Scientist: The target is a DUF7710 domain-containing protein from Acinetobacter.

Target sequence: MNKNVYIFQGERAIFSSAVFSNIVQATEWIEKNNLSGILTEYILDYPVYDWAVDQGYFKPKSEIDCSSQFIGRFSSAYQKHWHYIDGKIEQE

Starting nanobody, numbered sequentially: DVQLVESGGGLVNPGGSLRLSCAASGRTSNIYAMGWFRQAPGKEREFVVAIDLFGGTYDAVSLEGRFTISRDNAKNTVYLQINSLRPEDTAVYYCASLSFGIGDLYYDEDYYDYWGQGTLVTVSS

Predicted complex (target, then binder):
Amino acid sequence: MNKNVYIFQGERAIFSSAVFSNIVQATEWIEKNNLSGILTEYILDYPVYDWAVDQGYFKPKSEIDCSSQFIGRFSSAYQKHWHYIDGKIEQE
Amino acid sequence: DVQLVESGGGLVNPGGSLRLSCAASGRTSNIYAMGWFRQAPGKEREFVVAIDLFGGTYDAVSLEGRFTISRDNAKNTVYLQINSLRPEDTAVYYCASLSFGIGDLYYDEDYYDYWGQGTLVTVSS
Repeated sequence: MNKNVYIFQGERAIFSSAVFSNIVQATEWIEKNNLSGILTEYILDYPVYDWAVDQGYFKPKSEIDCSSQFIGRFSSAYQKHWHYIDGKIEQE
Repeated sequence: DVQLVESGGGLVNPGGSLRLSCAASGRTSNIYAMGWFRQAPGKEREFVVAIDLFGGTYDAVSLEGRFTISRDNAKNTVYLQINSLRPEDTAVYYCASLSFGIGDLYYDEDYYDYWGQGTLVTVSS
């Protein structure tokens, strides 16, 4: 079974600051600390590029779209995500 | 699917200002970034500015900072503020959206999934 994890990236941060196995724990931590940023759901051991291609959310058109720099930088709005401002969820 | 509708175009005097709007509807949670492009008569469409879902903004260096993008998430709307308008800014301005990101490659129109119909800005000479 693939497990979902929830990763928080703070506003203007270079690195993510937290990983949670439970969305309730993630939400409570964000709210408690009045955090601003994006909480994103990932499937454990399932890279986002591979997932997006497998699901049909992204269709490579050229060799560039399959290059190491493209794959390694890829992120998708099709992942479930929640925007927070000062600990409050913004409209999704 | 995402639908994009631009508004706010019109006739303006040189040196003036104008604010364009782009309202998004449909599956707006699938928008990774929104951008503005423009196409002057007889020219190819060119990148103006973009804003991503993290609030990062990216603009074309040649436009000298006269173009500012902002977003109102409650209204699913982005705005393009154009200042110090010049006759060469006369163009049809297009709003577009894309569902993925790979760093800062927002200038490549071929990656944008959905496009608005365009709004005409005319700067008198």

Every structure and binding outcome here is a prediction from modelling, not a measurement.

The first claim is that I102V, in the binder's CDR3, would impair recognition of the target. True?

Colleague: Not true; recognition is predicted to improve, and this becomes the running best. Valine touches the same target residues as isoleucine: F70, R73 and F74. It keeps the branched hydrophobic shape with one carbon fewer and may fit more easily, though the contacts don't explain the gain.

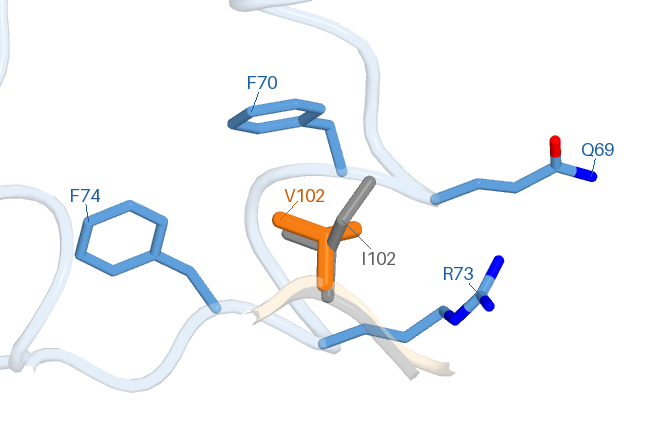
I102V near target F70, R73 and F74, with the old side chain gray, the new one orange and target residues blue. Here and below, any dashes link polar atoms that lie close in one sampled model; the discussion ignores those that don't recur across predictions.

Scientist: Would N30F in CDR1 with L53S in CDR2 hurt how this binder sticks?

Colleague: Yes, the pair is predicted to hurt, so the running best stands. F30 rests against target Y78, as asparagine does. L53 grazes target I38, A77, H81 and H83, while the small, polar serine only brushes H83. Losing that light hydrophobic cover could matter, but either substitution may be responsible.

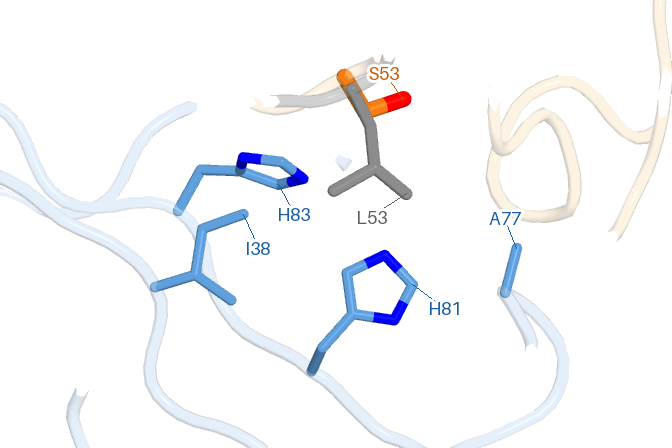
L53S beside target I38, A77, H81 and H83.

Scientist: Is the design with F100W and G103D, both in CDR3, predicted to be the better binder?

Colleague: No, predicted worse. Tryptophan meets the same target aromatics as phenylalanine, F58, F70 and F74, but binder Y111 loses its packing against F70. D103, like glycine, only skims target R73 and forms no salt bridge. The larger ring may crowd its neighbours, or the loop may miss glycine's flexibility.

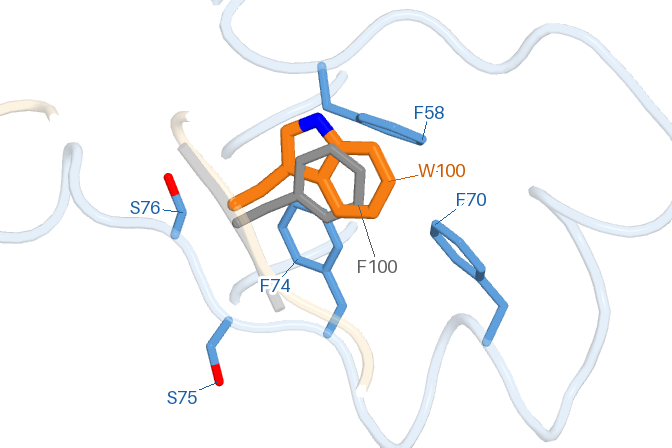
F100W among target F58, F70 and F74.

Scientist: Suppose N30H and F54W were present. Would this become a poorer binder?

Colleague: No, a better one by prediction, and both substitutions enter the running best. H30 keeps the contact with target Y78. In CDR2, F54 leans on target I38 alone, whereas W54 spreads across Q9, G10, E11, G37 and I38. That broader cover is a plausible cause, although histidine's share can't be separated.

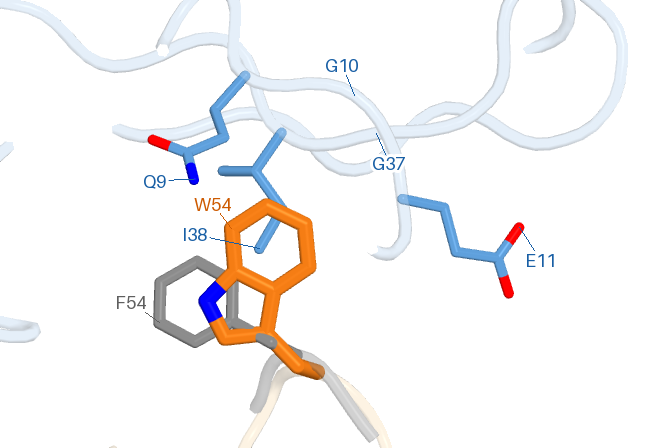
F54W against target Q9, G10, E11, G37 and I38.

Scientist: Is the F100Q design worth synthesizing if my goal is tighter binding?

Colleague: No, it is predicted to bind far worse. Glutamine hydrogen-bonds to target S76 and the backbone of Y57, and still touches F58 and F74. But its contact with F70 goes, and binder V102 loses F74. I infer that polar bonds can't repay the loss of a phenyl ring among these aromatics.

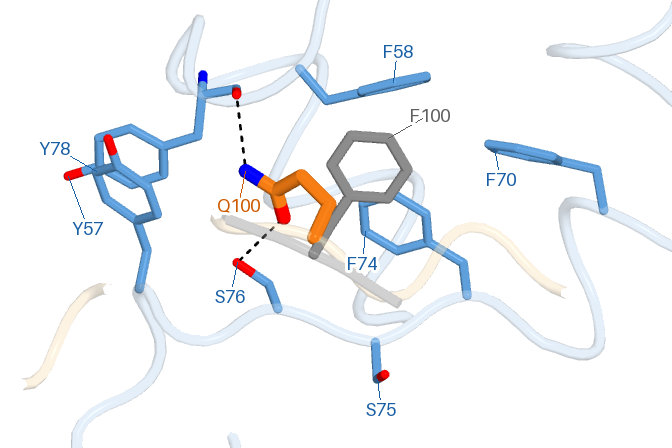
F100Q with target Y57, F58, F70, F74 and S76.

Scientist: Is L53W harmful or helpful?

Colleague: Very harmful, the prediction says. Leucine sits against target H83, and tryptophan extends to I38, A77 and H81 as well. Meanwhile, binder Y32 in CDR1 loses its contact with A77. The big ring may be intruding on its neighbour's space, so touching more of the target need not mean fitting better.

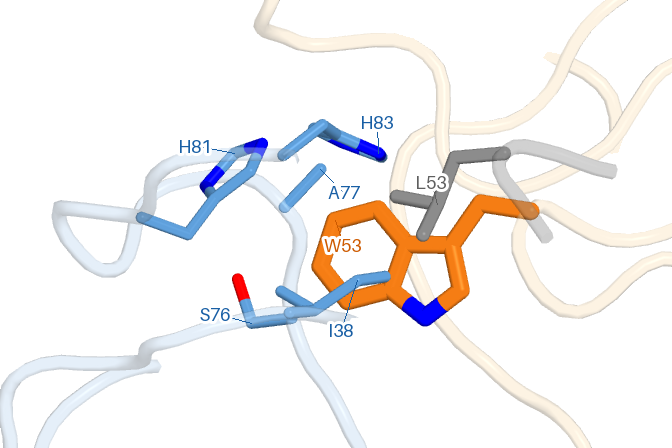
L53W beside target I38, A77, H81 and H83.

Scientist: L53W and F100Q together would impair recognition. True?

Colleague: True, predicted recognition is greatly impaired. W53 now meets only target H83, as leucine does, and Q100 again trades F70 for bonds to Y57 and S76. Elsewhere, binder W54 loses target G37, V102 loses F74, and framework N73 loses its hydrogen bond to target E90. Neither substitution rescues the other.

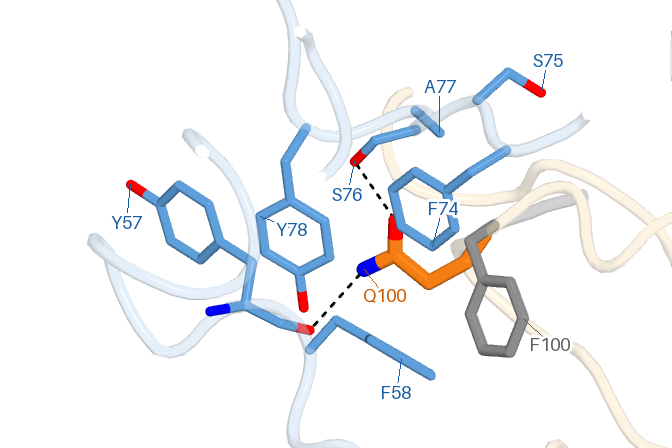
F100Q near target Y57, F58, F74 and S76.

Scientist: Would V102I with L105G, both in CDR3, hurt binding?

Colleague: No, the prediction shows no real effect, and the running best keeps V102 and L105. Isoleucine adds packing and a backbone hydrogen bond with target R73, alongside the F70 and F74 contacts. Glycine gives up leucine's light touch on F70, and binder N73 loses its bond to target E90. Gains and losses may cancel.

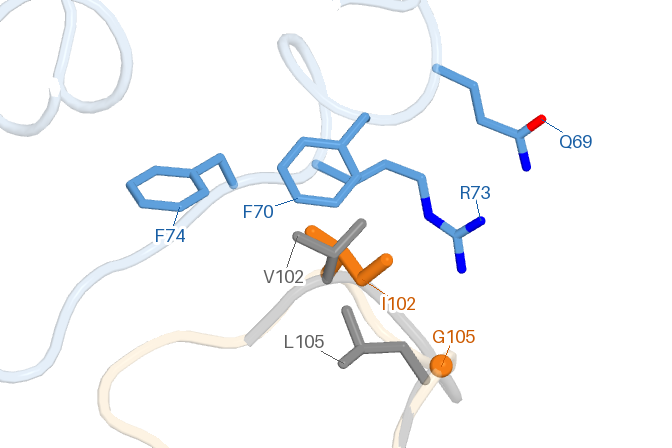
V102I and L105G near target F70, R73 and F74.

Scientist: Is the Y111M design, again in CDR3, predicted to be the better binder?

Colleague: No, predicted worse. Tyrosine lies against target F70 and D65 and hydrogen-bonds to D65. Methionine keeps only the F70 contact. This spot seems to suit a side chain offering both a ring for the hydrophobic surface and a hydroxyl for the carboxylate.

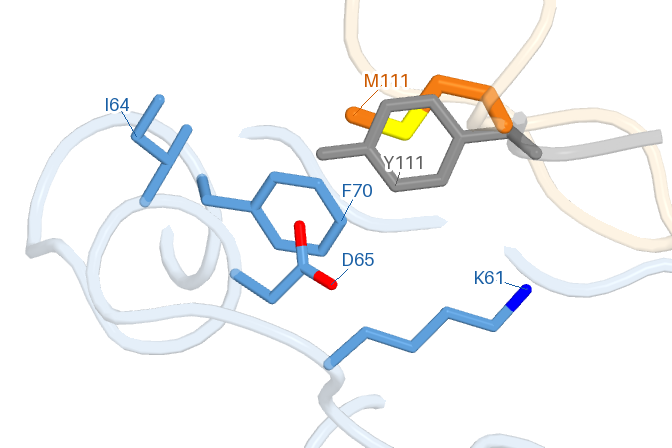
Y111M beside target D65 and F70.

Scientist: Suppose S29D in CDR1 and S99P in CDR3 were present. Would the binder be poorer?

Colleague: No, it is predicted to be better, and both join the running best. D29, like serine, only grazes target A77 and H81. P99 preserves the backbone hydrogen bond with target A77 and the contact with Y78. Next door, binder F100 gains target Y57, S76 and Y78 while losing F70. Binder W54 also loses G37, and N73 its bond to E90. Proline may hold the loop in a shape that seats F100 well, but this pair doesn't isolate its effect.

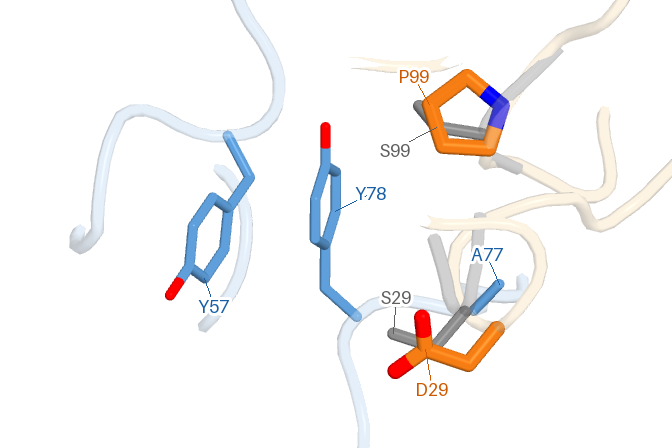
S99P and S29D, with target Y57, A77 and Y78.

Scientist: Is F100Q with L105E worth synthesizing for tighter binding?

Colleague: No, it is expected to bind worse. Q100 bonds to target Y57 and S76 but gives up phenylalanine's packing on Y57 and Y78. E105 keeps target F70 and adds I64, placing a charge beside hydrophobic residues. Binder Y32 and N73 regain hydrogen bonds to target S75 and E90, apparently without compensating. Given the result for F100Q alone, the missing ring is the likelier cause.

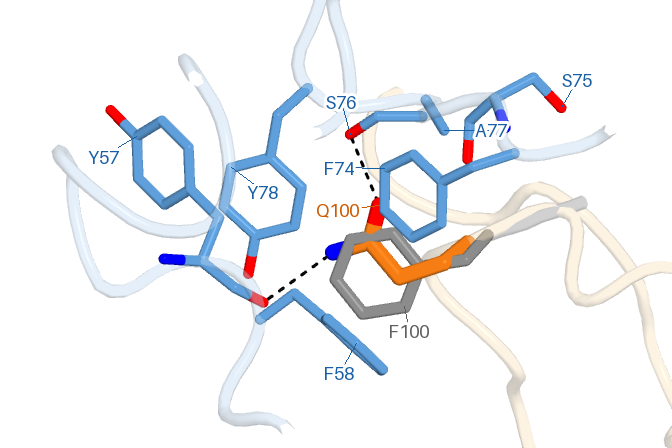
F100Q alongside target Y57, F58, F74, S76 and Y78.

Scientist: Is L53Y with G103S harmful or helpful?

Colleague: Strongly harmful, by prediction. L53 only brushes target I38, H81 and H83, whereas tyrosine presses against I38 and H83 and hydrogen-bonds to H83. S103 turns glycine's faint contact with target R73 into a hydrogen bond. These gains don't explain the drop. Bulk at 53 would echo L53W, but replacing G103 could also strain the loop.

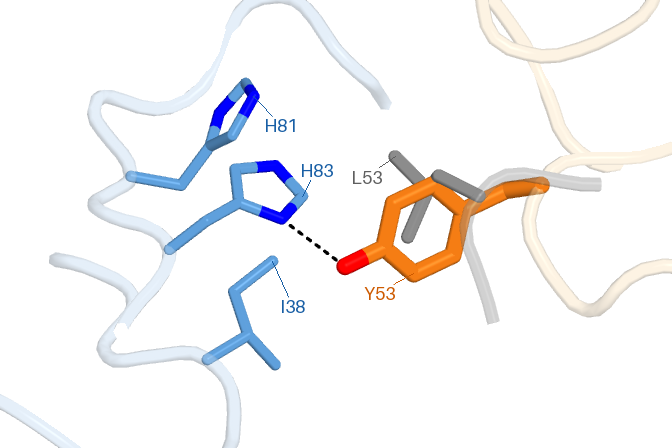
L53Y near target I38, H81 and H83.

Scientist: D29S with V102R would impair recognition. True?

Colleague: True, it is predicted to be far worse. D29 lightly touches target A77 and H81, and V102 sits against F70, but the new design can't be placed reliably on the target, so its contacts are unknown. Serine at 29 is tolerated in earlier designs. I therefore suspect the arginine, which brings a long, positive side chain to a hydrophobic spot near target R73.

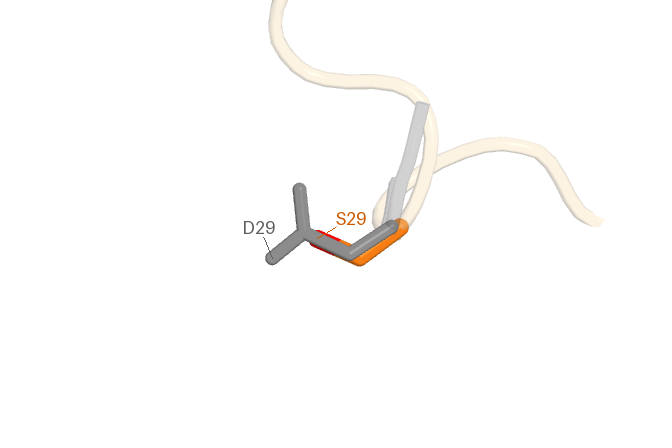
D29S laid onto the earlier design's pose, with no target residue close enough to draw.

Scientist: Would P99L hurt how the binder sticks?

Colleague: Yes, it's predicted to hurt badly. Leucine still touches target Y78, but the backbone hydrogen bond with A77 disappears, even as binder Y32 gains a bond to target S75. Serine and proline both support the A77 bond, which suggests this position needs a compact residue that lets the two backbones meet.

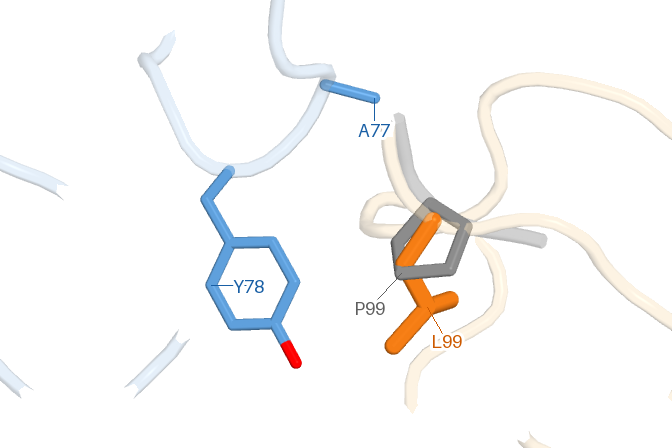
P99L beside target A77 and Y78.

Scientist: Is the design with G101H and D104M, both in CDR3, predicted to be the better binder?

Colleague: No, predicted far worse. H101 retains glycine's backbone hydrogen bond with target S75. D104 forms a salt bridge with target R73, which uncharged methionine hardly reaches. Losing that charge pair is a plausible cost, and histidine may also be too large where the backbones run so close.

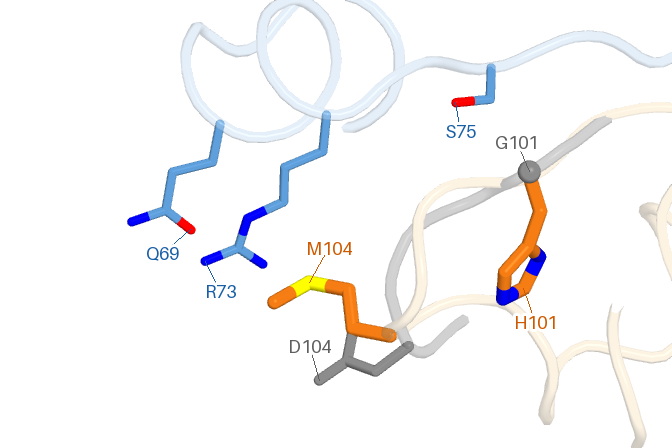
G101H and D104M near target R73 and S75.

Scientist: Suppose G101S were present. Would the binder be poorer?

Colleague: Yes, much poorer in the prediction. Serine keeps the backbone bond with target S75, nestles against that residue and adds hydrogen bonds to the backbone of R73 and S75. Yet binder L105 and Y111 both lose their contact with target F70. Even a small side chain here seems to shift the loop at the expense of packing elsewhere.

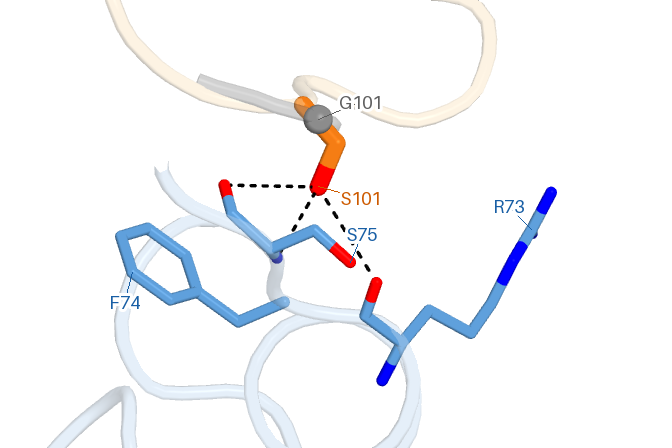
G101S beside target R73, F74 and S75.

Scientist: Which design is best overall?

Colleague: The one carrying S29D, N30H, F54W, S99P and I102V. It is predicted to bind far better than the start, with a confidently modelled interface.

Final sequence: DVQLVESGGGLVNPGGSLRLSCAASGRTDHIYAMGWFRQAPGKEREFVVAIDLWGGTYDAVSLEGRFTISRDNAKNTVYLQINSLRPEDTAVYYCASLPFGVGDLYYDEDYYDYWGQGTLVTVSS

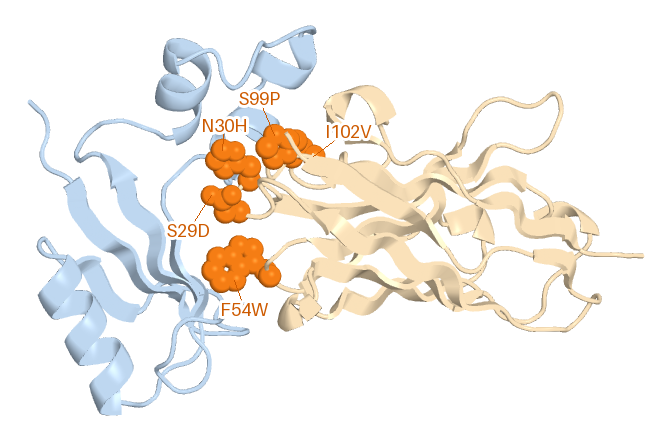
The final complex, with the target pale blue, the binder pale orange and side chains that differ from the start as orange spheres.

Scientist: So what does this target want from a binder?

Colleague: The predictions favor a CDR3 that follows the target's backbone and covers its aromatics. Binder P99 and G101 make backbone bonds with target A77 and S75, with a compact residue preferred at 99 and glycine at 101. Between them, F100 supplies a phenyl ring for target Y57, F58, F74 and Y78. Small, hydrophobic V102 sits against target F70, as do L105 and Y111. Y111 also bonds to target D65, and acidic D104 pairs with R73.

Outside CDR3, the favored design has W54 across target Q9 and I38, H30 against Y78, Y32 against S75 and A77, and framework N73 beside E90. The merits of H30, W54 and D29 rest on paired substitutions.

The predictions argue against large aromatics at binder position 53, glutamine at 100, leucine at 99, and replacing G101 or Y111. Less certainly, they disfavor arginine at 102 and giving up G103 or D104. Above all, they disfavor adding hydrogen bonds at the cost of aromatic packing.